# Shaping a nanobody interface against a pyridoxamine 5'-phosphate oxidase domain protein

The target was a pyridoxamine 5'-phosphate oxidase N-terminal domain-containing protein from the Terrabacteria group: MSEPGSFGLLEGHRYMRLTTFRRSGEAVPTTVWFALVEGRAYVFTSANSGKAKRIRNNPHVTLKPSNFRGRPRARSSVEAEARLMDKNEEEMPNRAIDQKYGWQYRLFNYVLGLPKNPPEHVFLELRPTGDPG

The starting binder was a nanobody: QVQLVETGGGLVQAGGSLRLSCAASGNLFNVIVMGWFRQAPGKQRELVAAISRGGRTIYADSVKGRFTISRDNTKGSVYLQMNSLKPEDTAVYYCAAGETADGYIVEYYWGRGTQVTVSS

Backbone model:
């Protein structure tokens, strides 16, 4: 169990289960890559994904370490606030994800860029709920 | 769930050629990329070449123009034609397959590797 203002639960994990919420309150879990930098977490995903749409409506999310298939690796979760980052903010989170995943991220980005009009991506910034913003 | 078996390694003189084969089996439905990596003693494993499901290829700078990756979707096979081999190409070569769950995360499966040794 982590303290408010901390993503310690996520340290050392390759994947996490990011749970976002519909207007109805229904929880929608997805598995994501993430990088931790200075007490915040950064996620690379599709700008047109359901999770991005849900975060625009409700920035409250929960995080739990997981395996590739989304199976939890901890009993507890961390509550966080998510926002979609602007394009001028992407240098640092891109570098952080690249440092953590290396060639896997670079090869995956290459595959995503194959169409003439590749899918638009976005970075999410997550901060622990209760952390001064 | 994905099994990869490499063949075709061996000892070859500098300037020579080898063709590596990788047979993939199991559930390949979500495999979006396959490729070849290599690891020389004391070095980290590095990408050599990869090919996407759609046939697009990528090569490490050090092998461009000398190596060609190709695939046979009917056999589930990926090949690496290695020409103009140099002693610095000496390494264990690994086949890898990248499986996606939702199009934005990938897990990689690896073969056991095949040794390539290039003598001067």
């Amino acid at each position: 169990m982590s303290e408010p203002g901390s993503f310690g639960l996520l340290e050392g994990h390759r994947y996490m289960r990011l749970t976002t919420f519909r207007r109805s309150g229904e929880a929608v879990p997805t598995t994501v890559w993430f990088a931790l930098v200075e007490g915040r977490a950064y996620v690379f995903t599709s700008a047109n994904s359901g999770k991005a749409k849900r975060i625009r409506n409700n920035p409250h999310v929960t995080l739990k370490p997981s395996n590739f298939r989304g199976r939890p690796r901890a009993r507890s979760s961390v509550e966080a606030e998510a926002r979609l980052m602007d394009k001028n903010e992407e240098e640092m989170p891109n570098r952080a994800i690249d440092q953590k995943y290396g060639w896997q991220y670079r090869l995956f980005n290459y595959v995503l860029g194959l169409p003439k009009n590749p899918p638009e991506h976005v970075f999410l910034e997550l901060r622990p709920t209760g952390d001064p913003g | 769930q994905v099994q990869l078996v490499e063949t075709g390694g061996g000892l070859v003189q500098a300037g020579g050629s080898l063709r590596l084969s990788c047979a993939a089996s199991g559930n390949l439905f979500n495999v979006i990329v396959m490729g070849w990596f290599r690891q020389a003693p004391g070095k980290q494993r590095e990408l050599v070449a990869a090919i996407s499901r759609g046939g697009r290829t990528i090569y490490a700078d050090s092998v461009k123009g000398r190596f060609t990756i190709s695939r046979d979707n009917t056999k589930g096979s990926v090949y690496l034609q290695m020409n103009s081999l140099k002693p610095e190409d000496t390494a264990v070569y690994y086949c890898a397959a990248g499986e996606t769950a939702d199009g934005y995360i990938v897990e990689y499966y690896w073969g056991r590797g095949t040794q390539v040794t290039v003598s001067s």

Numbering runs sequentially along each chain, without an antibody scheme. All structures and binding outcomes here came from prediction, not measurement.

The site had a largely hydrophobic helical face, from target W103 to L114, covered by the binder's CDR loops and framework. Beside it, CDR3 reached across target strand residues Y15, T31, V32, F44 to S46 and H121, and loop residues W33, F68 and R69. Each step edited the best binder so far, called the reference, and was judged against it.

## CDR3 between the strands and the helix

With A101R and I105P, the predicted complex in step 1 seemed about as tightly bound as the start, which remained the reference. Binder position 101 exchanged target F68 for R69. The proline kept target W33 and gained F108, but gave up T31, V32 and F68. Elsewhere, backbone hydrogen bonds to target Y15 and Y110 disappeared, losses that new packing along the helix may have offset.

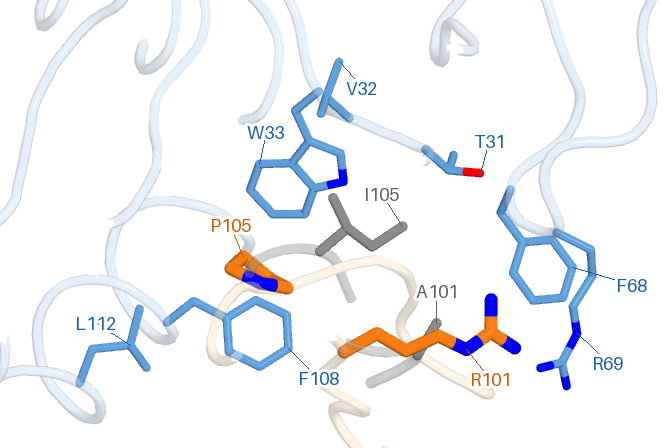
Binder edits I105P and A101R near target W33, F68, R69 and F108, with old side chains gray, new ones orange and target residues blue. Only one of the repeated predictions is pictured each time, with dashes for its possible hydrogen bonds; the text counts only contacts that most of the models share.

In step 2, I32L and Y108I were predicted to hurt binding severely and were dropped. Binder I32 had rested against target F108, and binder Y108 against target W103, Q104 and L107. The variant could not be placed reliably. Isoleucine may have been too small to replace the tyrosine ring, although the CDR1 edit could also have contributed.

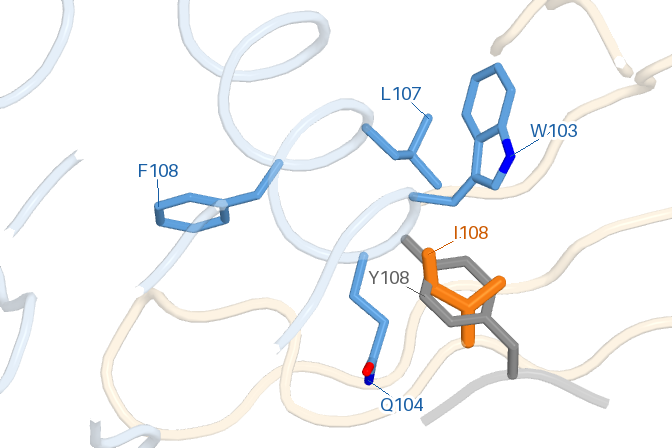
Binder edit Y108I with target W103, Q104, L107 and F108.

The computed outcome of step 3, G103N with I105T, was a gain, and this design became the reference. Binder position 103 stayed at the margin of the interface. Threonine 105 kept the isoleucine's contacts, added target Y15 and hydrogen-bonded to the backbone of target T31 and W33. The backbone of binder V106 also bonded to W33. Threonine is branched like isoleucine but carries a hydroxyl, which plausibly suited this exposed backbone, though neither edit was tested alone.

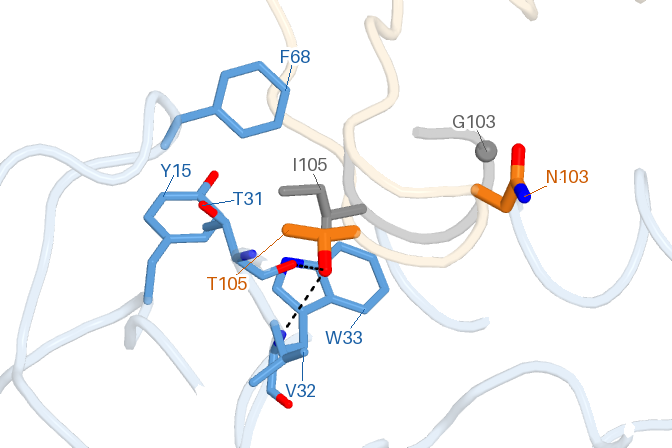
Binder edits I105T and G103N with target Y15, T31, V32, W33 and F68.

With I32E, I58V, D102P and Y108W in step 4, the modelled complex seemed much more loosely bound, so the reference stood. Binder I32, I58 and D102 had contacted target F108, Y110 and T30, respectively, while binder Y108 hydrogen-bonded to the backbone of target Q104. No dependable arrangement emerged. A charge against the hydrophobic helix and the loss of the tyrosine hydroxyl were both possible causes.

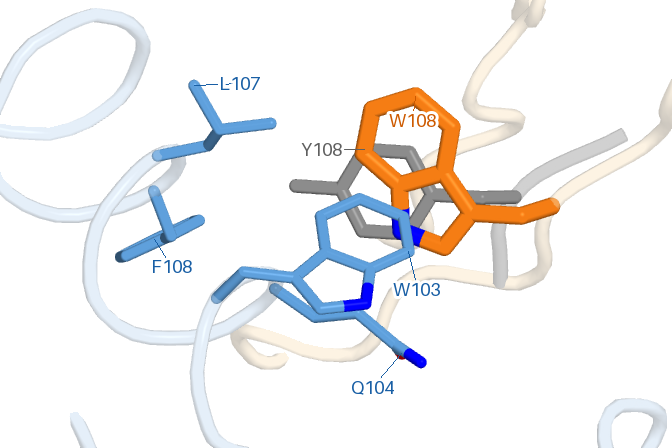
Binder edit Y108W beside target W103, Q104, L107 and F108.

## The target loop at F68 and R69

In step 5, A101V and E107K helped predicted binding, and both were carried forward. Each position lay against target F68 before and after, so the contacts did not explain the gain. Valine offers more nonpolar surface than alanine, and lysine can lie favorably along an aromatic ring, but either explanation remained conjecture.

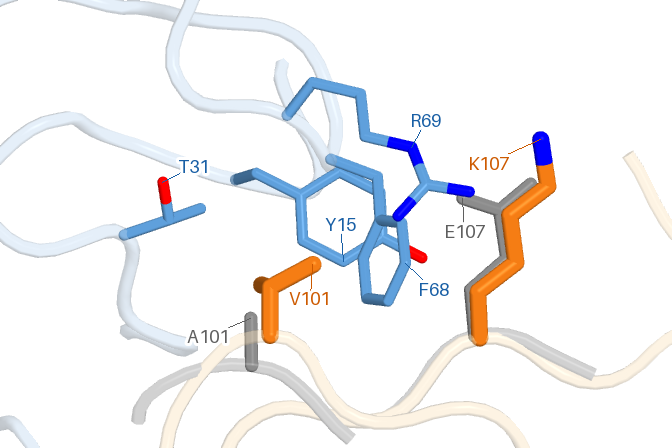
Binder edits A101V and E107K with target Y15, T31, F68 and R69.

For I32P, S52D, E99L and V106A in step 6, the predicted result was a large loss, and the set was discarded. Binder E99 had formed a salt bridge with target R69, which leucine cannot make. Binder I32 had contacted target L112, binder S52 had grazed target V111, and binder V106 had sat against target W33 and F108. Without a trustworthy model of the variant, the lost charge pair could not be separated from disturbances along the helix.

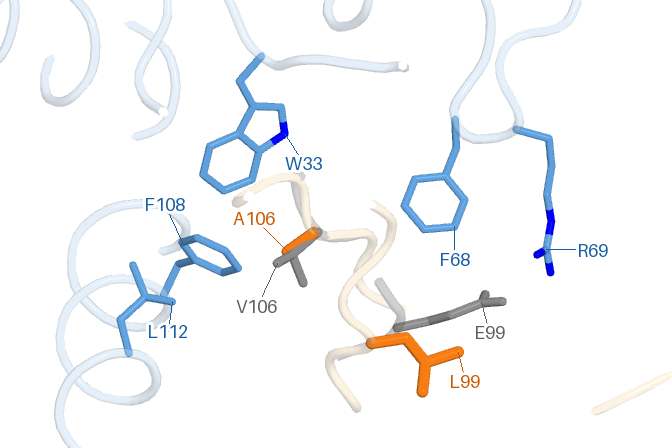
Binder edits V106A and E99L with target W33, F68, R69 and F108.

## The CDR3 tip and the surface around target W33

With T100K, N103H, Y104K and V106A in step 7, the computed complex seemed more tightly bound and became the reference. Previously marginal binder positions now engaged the target: K100 lay against F108 and L112, and H103 against S46 and S49. Binder K104 retained the tyrosine's contacts with target F44, T45, S46 and H121, though not F108. Both lysines probably used their long hydrocarbon segments for packing.

Binder A106 kept the valine's contacts and added a backbone hydrogen bond to target Y15. Binder Y108 gained a bond to the backbone of target F108, while binder T105 lost its hold on target T31. The improvement could be credited only to the edits as a group.

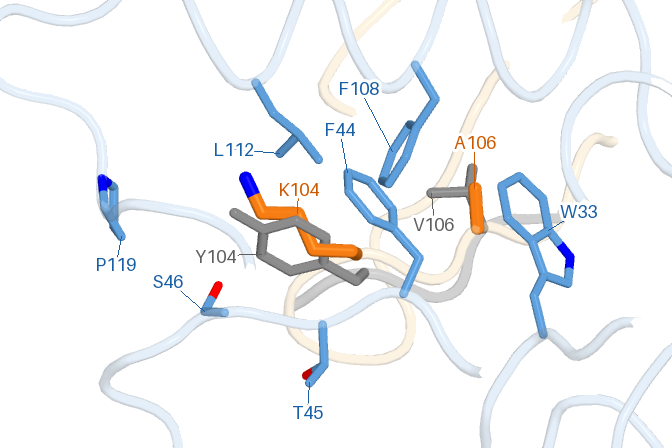
Binder edits Y104K and V106A with target W33, F44, T45, S46 and F108.

In step 8, R56Y and A106F sharply weakened predicted binding and were not kept. Binder R56 had leaned on target L114, and binder A106 had fitted against target W33 and F108. The variant found no convincing placement. Since both valine and alanine had been accommodated at 106, a phenyl ring may have been too large to let the backbone make its hydrogen bonds, although R56Y could not be excluded.

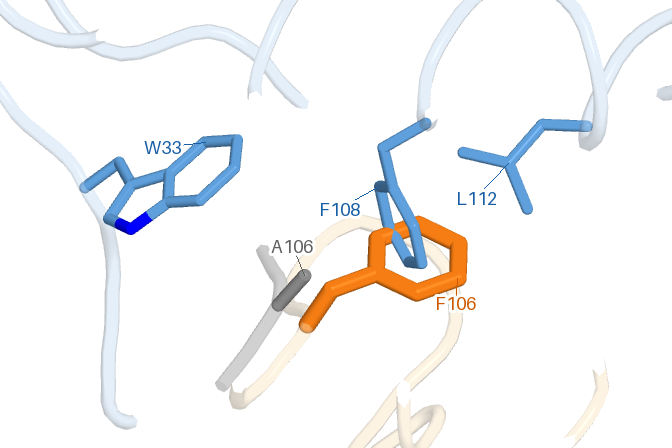
Binder edit A106F, overlaid on the reference pose, with target W33, F108 and L112.

The modelled outcome of step 9, combining I58T, T105D, A106Q and K107D, was a heavy loss that left the reference unchanged. Binder I58 had covered target Y110, while binder residues 105 to 107 had spanned target Y15, V32, W33, F68 and F108. The new geometry was uncertain, but burying carboxylates and other polar groups against this mostly aromatic surface would probably have been costly.

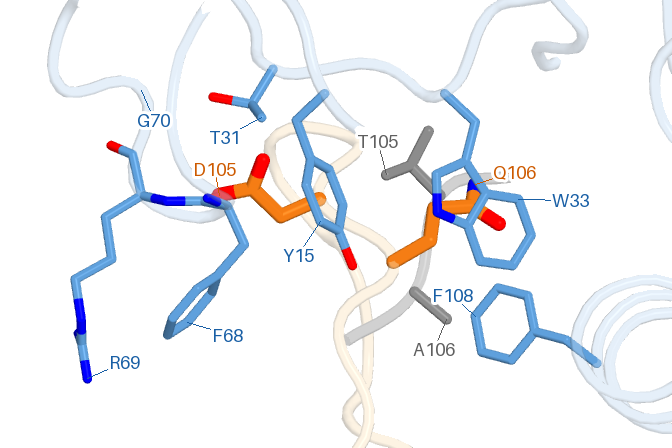
Binder edits T105D and A106Q, overlaid on the reference pose, with target Y15, W33, F68 and F108.

With I58Y and T105W in step 10, the predicted complex seemed far more loosely bound and was set aside. Both edits enlarged binder side chains already in contact, one with target Y110 and the other with target Y15, V32 and W33. No reliable structure resulted. Tryptophan may have crowded the strand surface while removing the threonine's hydrogen bond to the W33 backbone.

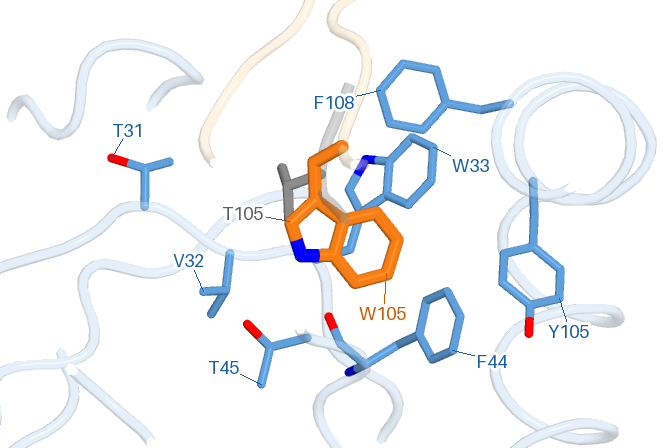
Binder edit T105W, overlaid on the reference pose, with target T31, V32, W33 and F44.

## The polar contacts at target K51 and Q104

In step 11, D102N, T105P, Y108T and Y109M greatly harmed computed binding and were rejected. Binder D102 had formed a salt bridge with target K51, and binder T105 and Y108 had hydrogen-bonded to the target backbone, whereas binder Y109 only brushed target F68 and R69. The variant's placement was unresolved. Proline at 105 had been tolerated in step 1, but here it replaced a hydrogen-bonding residue, and the combined loss of polar anchors may have been decisive.

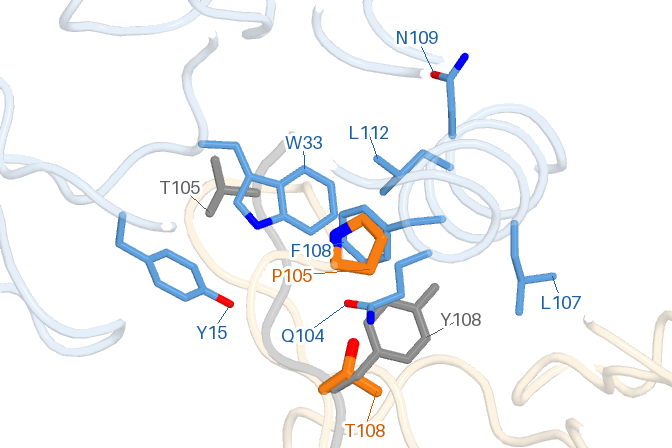
Binder edits T105P and Y108T, overlaid on the reference pose, with target Y15, W33, Q104 and F108.

For S52N, H103N, Y108R and Y109F in step 12, the expected effect on binding was a steep loss, and the reference was retained. Binder S52 and Y109 had scarcely met the target. Suspicion therefore fell on losing binder H103, beside target S46 and S49, and binder Y108, bonded to the backbone of target Q104 and F108. No credible model of the variant was available to check this.

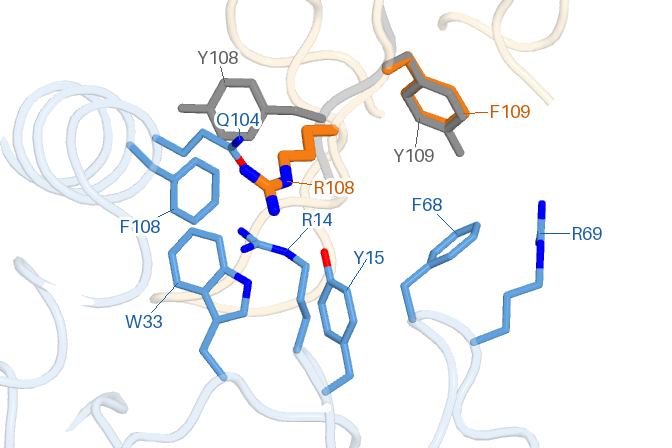
Binder edits Y108R and Y109F, overlaid on the reference pose, with target F68, R69, Q104 and F108.

With S52T, V101Y, D102T and Y108W in step 13, the modelled complex seemed much weaker and was not adopted. Binder V101 had nestled against target T31 and F68, where tyrosine may not have fitted. The edits also removed the charge paired with target K51 and the tyrosine bonded to the helix backbone. The binder's position was again uncertain, as in every step that had replaced its Y108, though always alongside other edits.

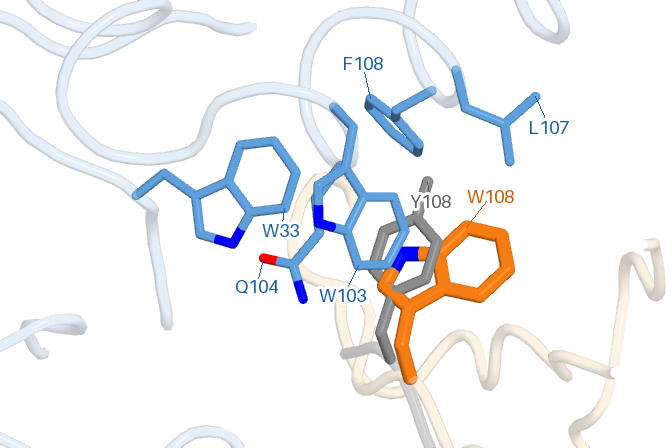
Binder edit Y108W with target W33, W103, Q104, L107 and F108.

## The strand surface around target V32 and F44

In step 14, D102F and T105F were predicted to damage binding badly, and neither was kept. Phenylalanine could reproduce neither the salt bridge to target K51 nor the side-chain hydrogen bond to the backbone of target W33. No well-defined complex formed in the prediction, suggesting that hydrophobic bulk was a poor substitute at one or both positions.

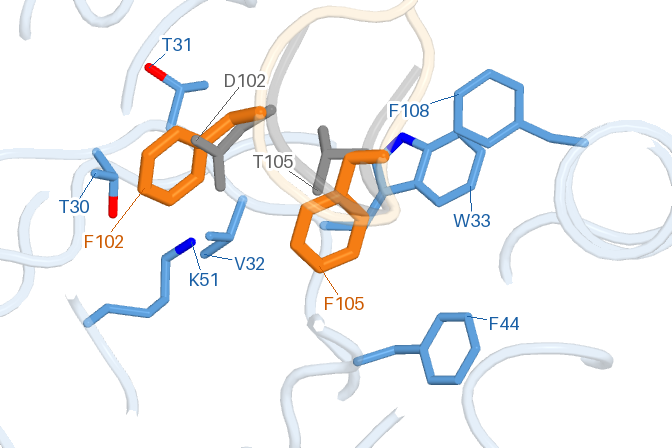
Binder edits T105F and D102F, overlaid on the reference pose, with target V32, W33, F44 and K51.

The computed outcome of step 15, S52F with K104R, was a large loss, so the reference held. Binder S52 had lain at the edge of target V111 and L114, and binder K104 against target F44, T45, S46 and H121. The new contacts could not be established. Position 104 had accommodated tyrosine, so size alone seemed an unlikely objection to arginine. Its guanidinium group may have fitted poorly, or the phenylalanine may have collided with the helix.

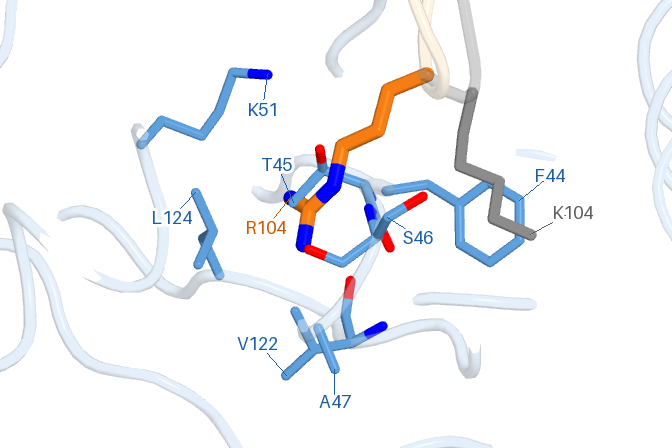
Binder edit K104R, overlaid on the reference pose, with target F44, T45, S46 and K51.

With K100T, K104Y, T105I and K107E in step 16, all returns to starting residues, the predicted complex seemed far more loosely bound, and the edits were discarded. This variant still had a defined interface. Binder positions 100 and 32 lost target L112, binder H103 lost target S46, and isoleucine 105 lacked the hydrogen bond to the target W33 backbone. New contacts, including binder Y104 against target L112 and a hydrogen bond from binder E107 to target Y15, apparently did not compensate.

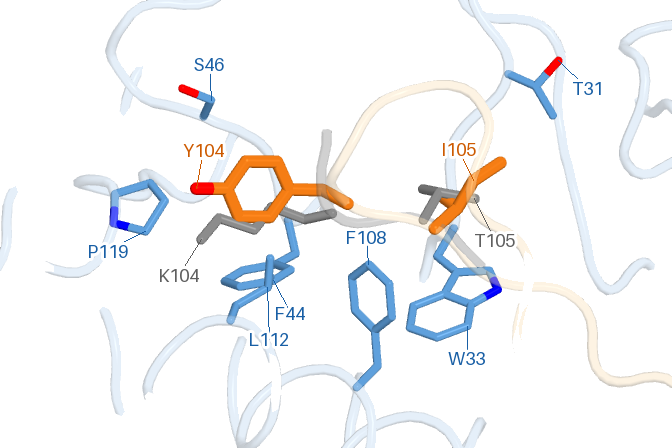
Binder edits K104Y and T105I with target T31, W33, F44, S46 and L112.

## The interface as a whole

The best design was that of step 7, predicted with a confident interface to bind far better than the start: QVQLVETGGGLVQAGGSLRLSCAASGNLFNVIVMGWFRQAPGKQRELVAAISRGGRTIYADSVKGRFTISRDNTKGSVYLQMNSLKPEDTAVYYCAAGEKVDHKTAKYYWGRGTQVTVSS

It differed from the start by T100K, A101V, G103H, Y104K, I105T, V106A and E107K, all in CDR3.

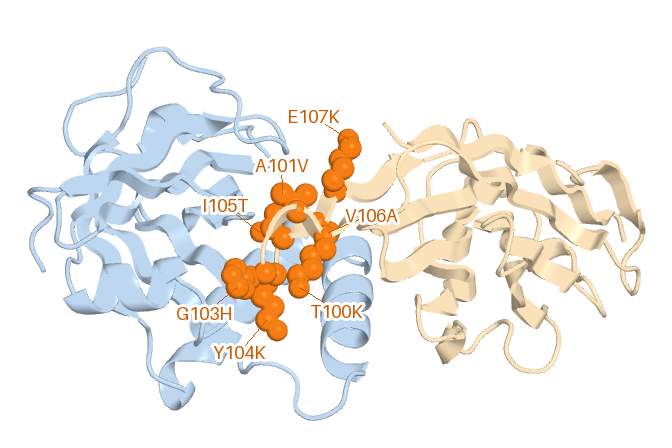
The final complex, with the target pale blue, the binder pale orange and side chains differing from the start as orange spheres.

The predictions favored a binder that covered the target helix with nonpolar surface, supplied by I32, V33, F37, L47, A50, I58 and probably the stem of K100. At the center, they favored small binder residues at 105 and 106, with threonine bonding to the backbone of target W33 and the alanine backbone bonding to target Y15 and W33. Around these, binder V101 and K107 met target F68, and binder H103 and K104 covered the region around target S46. An acidic residue at binder 102 paired with target K51, and tyrosine at binder 108 held the helix backbone.

The predictions disfavored designs with aromatic bulk at binder 105 or 106, acidic residues at 32 or 105, or replacements for I32, I58, D102 or Y108. Because every step combined edits, these preferences were better supported as a pattern than as rules for single positions.